The target was an N-acetyltransferase from Bacillota, or possibly one domain of it, and the binder was an 85-residue minibinder. All structures and binding outcomes were computational predictions, not measurements.

Target sequence: MKISIRKFESKDIPKKVEWINNSENNKYLHYDIPLKIEKTEKWFEKNKDRTDRFDAVIEADGVPCGTIGLLSIDQKNKKAEYYIAMGEISLKGKGVSTNASKLLLEYAFNVLKLNRVYLFTEKENLIAQKLFEKVGFIREGLIREDIISRGKYVDRYIYGICKKDFLSEEY

Starting binder sequence: MSDELSKEEEREYREHIIITQETMKSFRKFKKDIDTMTEEEIEEKVKGMTPTELHFLRAALQDRFGPEGLSIYRDLLAVYRRANQ

Predicted starting complex, target first:
């Protein structure tokens, strides 16, 4: 299976909206659900030219299947926040998320010249934690009652990976 | 000053970024090859680059030329633009 990530374009908005509004995908996503096309178009126009983020689409054999990217790109401190949201359930468990994440990390470290990539995930989101650990992220701590989600205060873990810890399978 | 891109320069060629194992492997090879390329060879290579390769070019130049890599990048983009009018 050939995995790519490519810059998010306006043509991707309908699929992003569909993926995020699917209740099988959105338990741990923190969007205003249901996501609307018009609101997503406004988000795209506001963000398409920003250099402190990189929003991308994951493709498997040329077929869009999720989103991945970097937020809060800090060129002074050489770090950024990572996110991923898979959309196509039939592709889960096939290494798509892992491979897309490794591509994003190589881009972040070797092209954007960052040193650190970090993420936040809910303590109860065990599936995502397994993914992050498989990619090479290290759990760095528990942030108590960090967000309000589904009507309650929710603990989150912070994970991070530094360039020196990142291993590419092809050297 | 010369160690930072303007906002316009940061945006340039980002609309069409496609990242694959093949593009990252090619980029790693280019970073090695550039160490032994002449200025003329680098210019000829740049003229035929894809948007993804142009976006990656700055990082390769900074690895080889350090702080002056950004100035060289700007000169090479001018070569690219003249060749692709």
């Amino acid at each position: 299976m050939k995995i790519s990530i490519r810059k998010f374009e306006s043509k991707d908005i309908p699929k992003k909206v569909e993926w995020i509004n699917n209740s099988e995908n959105n338990k741990y996503l923190h969007y205003d659900i249901p996501l609307k096309i018009e609101k997503t178009e406004k988000w795209f126009e506001k963000n398409k030219d920003r250099t402190d983020r990189f929003d991308a689409v994951i493709e498997a054999d040329g077929v869009p299947c999720g989103t991945i990217g970097l937020l809060s790109i800090d060129q002074k401190n050489k770090k950024a926040e990572y996110y991923i949201a898979m959309g196509e359930i039939s592709l889960k468990g096939k290494g798509v998320s892992t491979n897309a994440s490794k591509l994003l990390l190589e881009y972040a470290f070797n092209v954007l010249k960052l040193n650190r990539v970090y993420l936040f995930t809910e303590k109860e989101n065990l599936i995502a934690q397994k993914l992050f650990e498989k990619v090479g992220f290290i759990r760095e701590g528990l942030i108590r009652e960090d967000i309000i989600s589904r009507g309650k205060y929710v603990d989150r873990y912070i994970y991070g990976i530094c360039k020196k810890d990142f291993l590419s399978e092809e050297y | 000053m010369s160690d930072e891109l303007s906002k316009e320069e940061e945006r340039e060629y980002r609309e069409h970024i496609i990242i694959t194992q093949e593009t990252m492997k090619s980029f790693r090879k280019f970073k090695k090859d550039i160490d032994t390329m002449t200025e003329e060879e680098i210019e000829e290579k740049v003229k035929g680059m894809t948007p993804t390769e142009l976006h990656f070019l700055r990082a390769a130049l900074q690895d080889r030329f350090g702080p002056e890599g950004l100035s060289i990048y700007r000169d090479l983009l001018a070569v690219y633009r003249r060749a692709n009018q």

The target's site comprised a helical face (Leu103, Glu106, Tyr107, Asn110, Val111), strand residues (Ile3 to Lys7, Phe54) and nearby loops (Asp49, Thr51, Arg53, Lys113). Each candidate was made from, and compared with, the best design so far, termed the template. Mutated residues always belong to the binder.

## Candidate 1

Glu10→Val, Phe27→Tyr and Asp63→Phe together were computed to be negative for binding relative to the template. In helix 1, Val10 still lay against target Thr51. In helix 2, Tyr27 kept the contacts with target Asn110 and Val111 and added a hydrogen bond to the Asn110 backbone. In helix 4, Phe63 rested on target Lys113 but could not reproduce the aspartate's salt bridge, one possible cost.

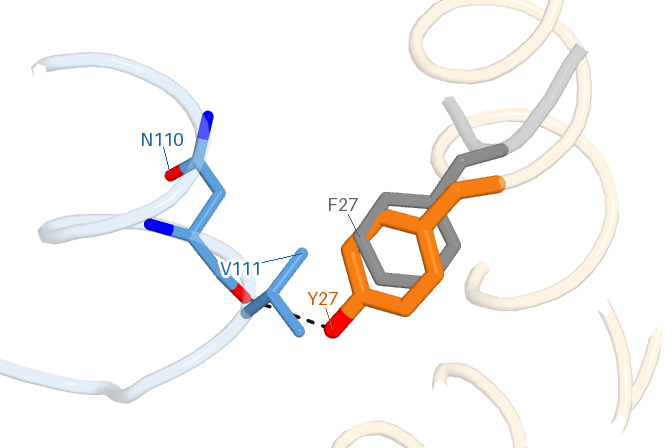
Phe27→Tyr beside target Asn110 and Val111, with the old side chain gray, the new one orange and target residues blue. In every panel, a dashed line is a polar contact in that particular model; some don't hold up in repeat predictions, and the text doesn't count them.

## Candidate 2

Against the template, the Pro67→Glu variant tied on predicted affinity. Neither side chain at this helix 5 position engaged the target steadily. Binder Glu10 lost contact with target Thr51, at no evident cost.

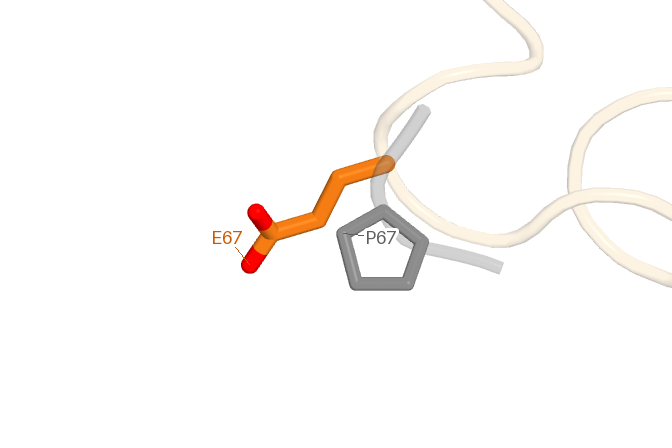
Pro67→Glu, with no target residue near enough to draw.

## Candidate 3

The variant with Met24→Thr and Arg28→Lys was predicted to perform far worse than the template and could not be placed reliably on the target. Both original helix 2 residues had leaned on target Glu106, with Arg28 forming a salt bridge. The shorter replacements may have lacked the necessary reach, although neither was tested alone.

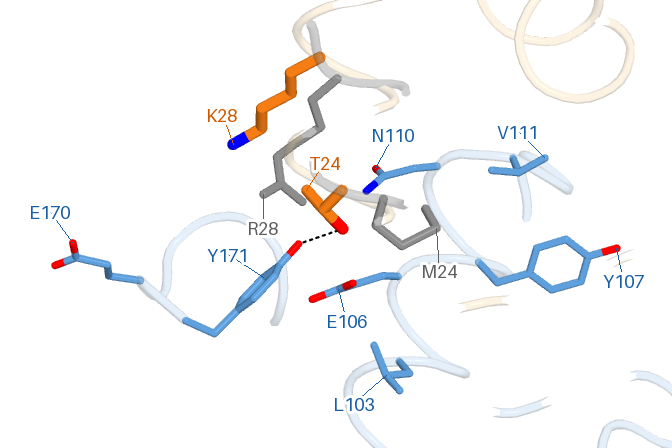
Met24→Thr and Arg28→Lys near target Leu103, Glu106, Tyr107, Asn110 and Val111.

## Candidate 4

According to the model, Phe27→Met with Ala59→Val probably lowered affinity. Met27 no longer held target Asn110 or Val111, whereas Val59, in helix 4, still touched Val111. Binder Ile19 also left target Phe54, and helix 1 left Asp49 and Thr51. A flexible chain may have been a poor substitute for the ring's broad surface.

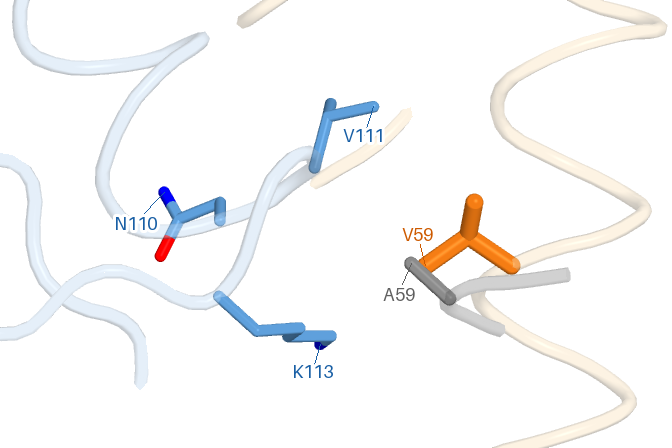
Ala59→Val near target Asn110, Val111 and Lys113.

## Candidate 5

Lys25→Glu was computed to be neutral for binding compared with the template. This helix 2 position had no stable target contact with either charge, which probably explained the tolerance.

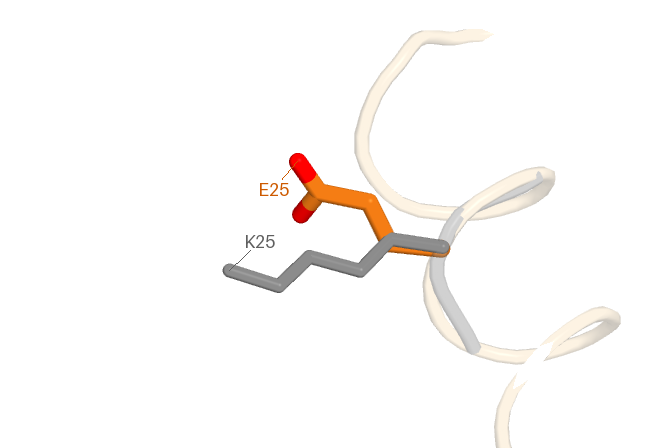
Lys25→Glu, with no target residue within drawing range.

## Candidate 6

Against the template, the variant with Glu10→Gln, Ile19→Thr and Phe27→Leu lost heavily on predicted affinity, and its binding mode was uncertain. Ile19, in the loop between helices 1 and 2, had nestled among target Ile5, Phe54, Leu103 and Tyr107 while hydrogen-bonding to Ile5 backbone to backbone. A smaller, polar threonine would suit this hydrophobic patch poorly, but the simultaneous loss of the Phe27 ring and the Glu10 charge prevented attribution.

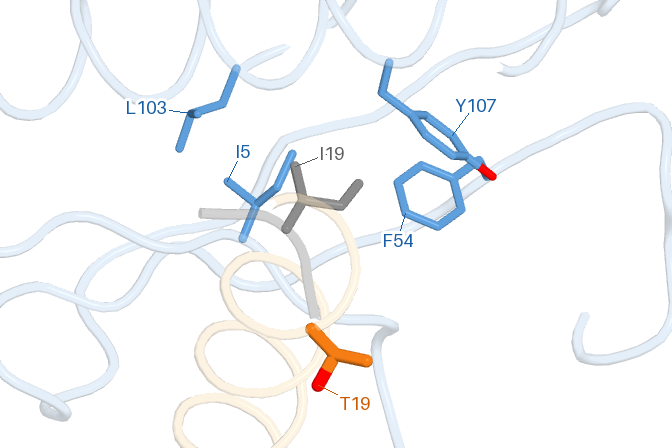
Ile19→Thr, overlaid on the template's pose, among target Ile5, Phe54, Leu103 and Tyr107.

## Candidate 7

The variant with Ile18→Lys and Ile19→Val was expected to bind the target less well than the template did. Loop residue Ile18 had only grazed the target, whereas Lys18 lay along target Ser4 and Arg6 and formed a salt bridge with Glu59. However, the shorter Val19 missed target Phe54, and binder Ile17 lost its backbone hydrogen bond to target Lys7. These losses may have outweighed the new charge pair.

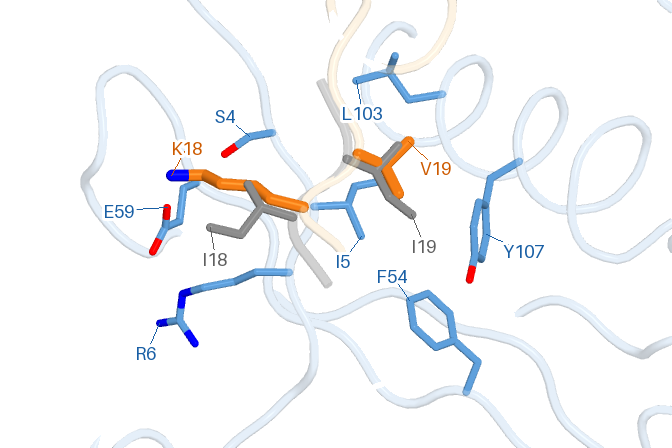
Ile18→Lys and Ile19→Val with target Ser4, Ile5, Arg6, Phe54, Glu59, Leu103 and Tyr107.

## Candidate 8

In the model, Phe27→Tyr alone probably reduced affinity, and no dependable pose emerged. Phenylalanine had covered target Asn110 and Val111, where an added hydroxyl may have been awkward to accommodate. The hydrogen bond seen in candidate 1 was therefore no evidence of a net benefit.

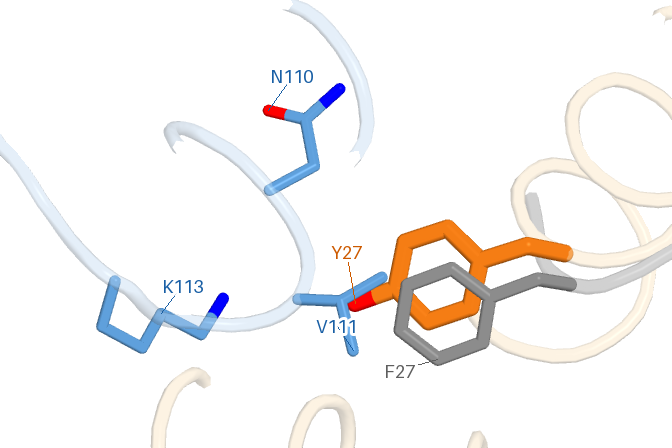
Phe27→Tyr near target Asn110, Val111 and Lys113.

## Candidate 9

Phe27→Met with Asp63→Gln was computed to be unfavorable for binding relative to the template. Met27 again failed to settle on the target. Neutral Gln63 only brushed target Lys113 and Tyr171, giving up the salt bridge, and binder Arg14 lost its hydrogen bond to the target Arg53 backbone. Either mutation could have been responsible.

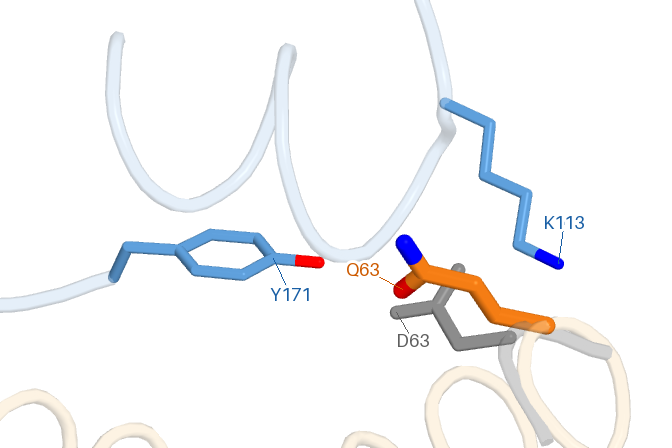
Asp63→Gln near target Lys113 and Tyr171.

## Candidate 10

Against the template, the Thr20→Val variant lost by a wide margin on predicted affinity and yielded no trustworthy pose. Thr20, in the loop, had sat against target Ser4. Valine is similar in shape but has a methyl in place of the hydroxyl, suggesting that this position needed polarity or could not accept more nonpolar bulk.

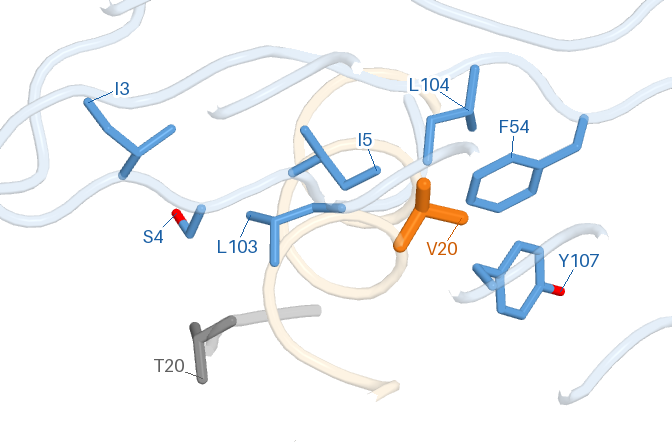
Thr20→Val, overlaid on the template's pose, near target Ile3, Ser4, Ile5 and Leu103.

## Candidate 11

The variant with Arg14→Val, Glu22→Asp and Phe27→Met was predicted to underperform the template. In helix 1, Val14 touched target Lys7 but could not make the arginine's hydrogen bond to the Arg53 backbone. In helix 2, Asp22 turned a glancing contact with target Lys2 into a salt bridge. That gain apparently failed to offset the losses, which included Met27 disengaging and binder His55 leaving target Tyr107.

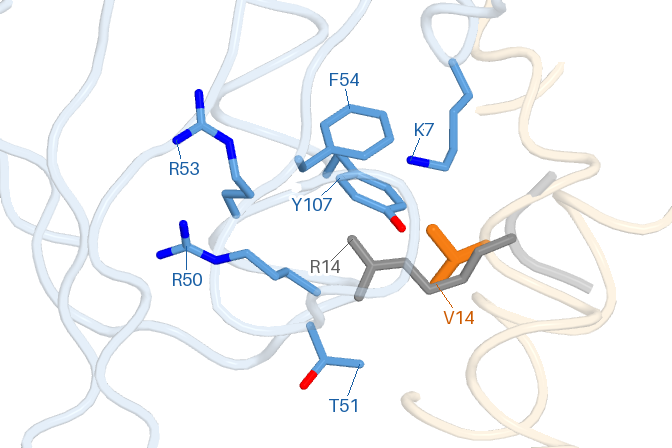
Arg14→Val near target Lys7, Thr51, Arg53 and Phe54.

## Candidate 12

According to the model, Ile19→Val with Phe56→Met probably weakened binding. Val19 kept the backbone hydrogen bond to target Ile5 but reached neither Phe54 nor Leu103. In helix 4, Met56 retained target Val111 but lost Tyr107. Both mutations thinned the hydrophobic packing, a plausible cause.

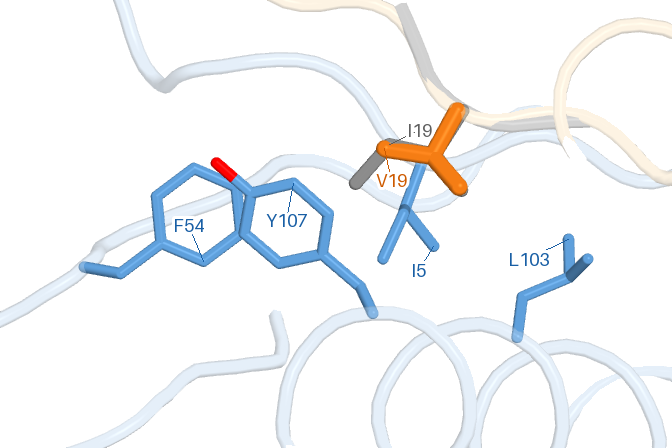
Ile19→Val among target Ile5, Phe54, Leu103 and Tyr107.

## Candidate 13

Thr20→Ser was computed to be positive for binding, and this candidate became the template. Ser20 stayed against target Ser4, while binder Ile17 exchanged its backbone hydrogen bond to target Lys7 for contact with Tyr107. Serine keeps the hydroxyl and sheds a methyl, so, taken with the valine result, the position appeared to favor a small polar residue.

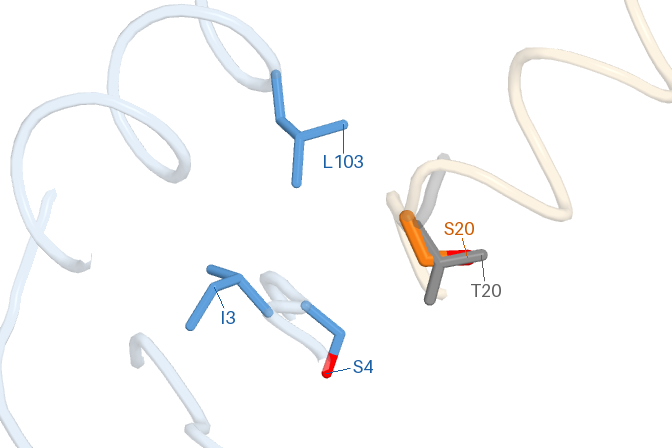
Thr20→Ser near target Ile3, Ser4 and Leu103.

## Candidate 14

Against the new template, the variant with His16→Thr and Asp33→Glu won on predicted affinity, and both mutations were carried forward. Neither position, in helices 1 and 2 respectively, contacted the target steadily before or after, so any effect was presumably indirect. Binder Tyr13 gained a hydrogen bond to target Tyr107, Met24 reached the same ring, and Ala59 met target Lys113. Meanwhile, helix 1 gave up its earlier contacts with target Asp49, Thr51 and Arg53.

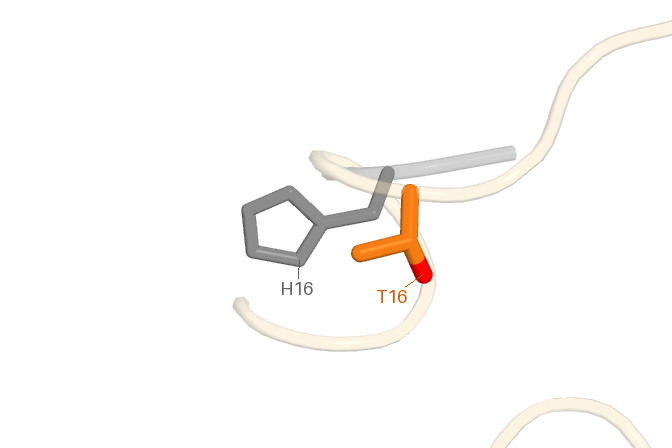
His16→Thr, with no target residue close enough to show.

## Candidate 15

The Arg14→Asp variant was predicted to perform worse against the target than the template did. In the current template, Arg14 lay against target Lys7 and formed a salt bridge with Asp49, whereas Asp14 made no lasting contact. Binder Glu15 also came close to target Asp49. The charge reversal thus appeared to replace attraction with repulsion near this acidic loop residue.

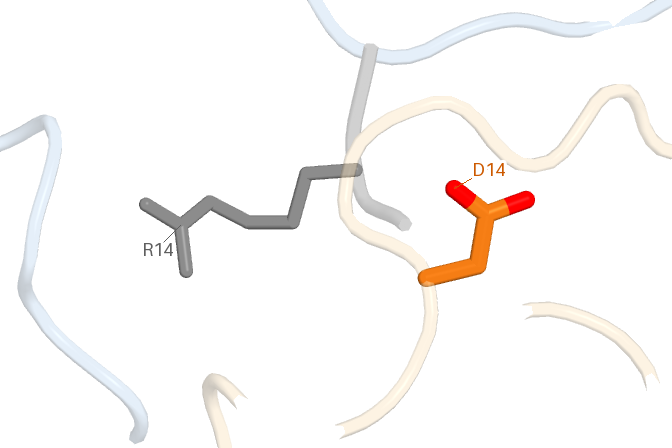
Arg14→Asp, with the old binder overlaid on the new pose and no target residue near enough to draw.

## Candidate 16

In the model, Gln21→Ala with Lys25→Glu probably decreased affinity. In helix 2, position 21 only skimmed target Leu103 with either side chain, and position 25 remained unengaged. Binder Tyr13 lost its hydrogen bond to target Tyr107, but contacts formed with target Thr51 and Phe54. The contacts offered no clear explanation.

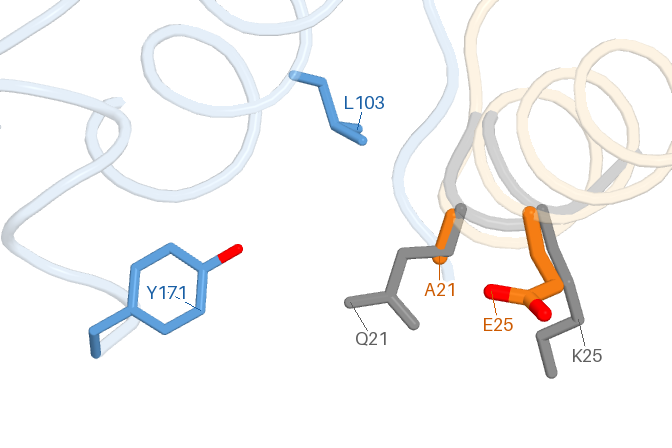
Gln21→Ala and Lys25→Glu with target Leu103 and Tyr171.

## Candidate 17

Ile17→Leu with Gln62→Glu was computed to leave binding about level with the template. In the loop, Leu17 settled on target Tyr107, which Ile17 had only grazed in this template. In helix 4, Glu62 touched target Lys113 as glutamine had, without forming a salt bridge. Binder His55 replaced Tyr13 as the hydrogen-bond partner of Tyr107. Neither mutation was retained.

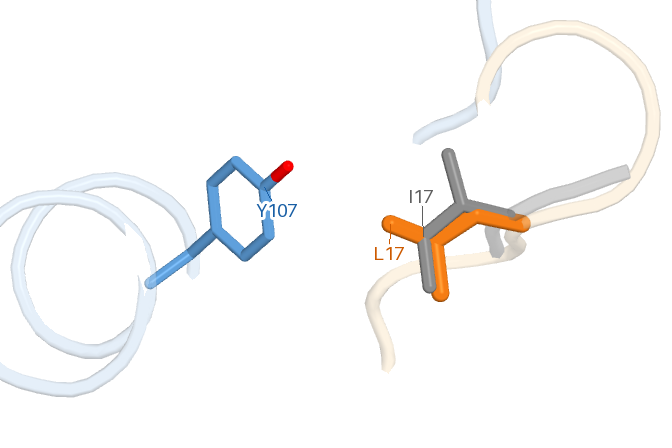
Ile17→Leu beside target Tyr107.

## Candidate 18

Against the template, the variant with Ile17→Leu, Lys25→Glu and Tyr80→His came out ahead on predicted affinity, and all three mutations were kept. Leu17 again rested on target Tyr107, and binder His55 took over the hydrogen bond from Tyr13 while also touching target Val111. Position 25 and position 80, in helix 5, stayed off the target. Similar contacts had brought no gain in candidate 17, so they did not fully explain the result, and no single mutation could be credited.

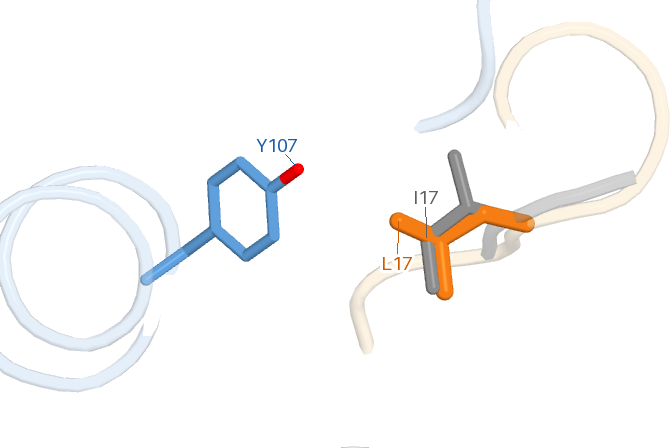
Ile17→Leu next to target Tyr107.

## Final design and site preferences

Candidate 18 was the best design overall, with a confidently modelled interface and far better predicted binding than the starting design. It carried His16→Thr, Ile17→Leu, Thr20→Ser, Lys25→Glu, Asp33→Glu and Tyr80→His.

Final binder sequence: MSDELSKEEEREYRETLIISQETMESFRKFKKEIDTMTEEEIEEKVKGMTPTELHFLRAALQDRFGPEGLSIYRDLLAVHRRANQ

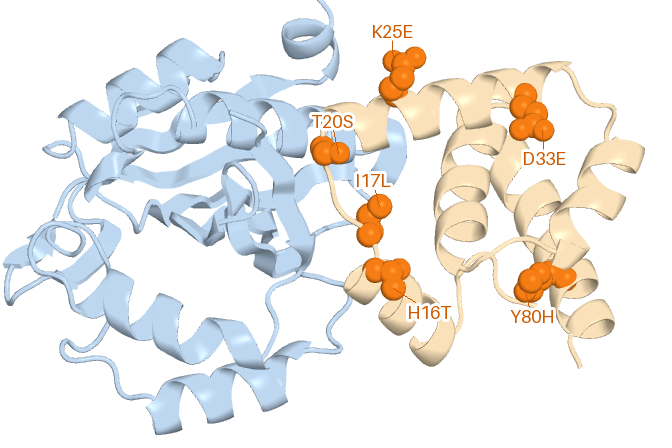
The final complex, with the target pale blue, the binder pale orange and side chains that differ from the start as orange spheres.

The predictions favored a hydrophobic center. Binder Ile19 paired with the target Ile5 backbone and filled the patch formed by Ile5, Phe54, Leu103 and Tyr107, while binder Leu17, Met24, His55, Phe56 and Ala59 covered target Tyr107 and Val111 between them. Phenylalanine was preferred at binder position 27, over target Asn110 and Val111, and a small hydroxyl-bearing serine at position 20, beside target Ser4. Around this center, the favored designs kept binder Arg28 opposite target Glu106, Asp63 opposite Lys113, and Arg14 by Lys7.

The clearest mutations to avoid, each unfavorable alone in the model, were valine at binder position 20, tyrosine at 27 and aspartate at 14. Smaller residues at 19, methionine or leucine at 27, shortening of 24 and 28, and loss of the charge at 63 also appeared only in poorer candidates, although always alongside other mutations. New peripheral salt bridges did not rescue predicted binding when central packing was lost.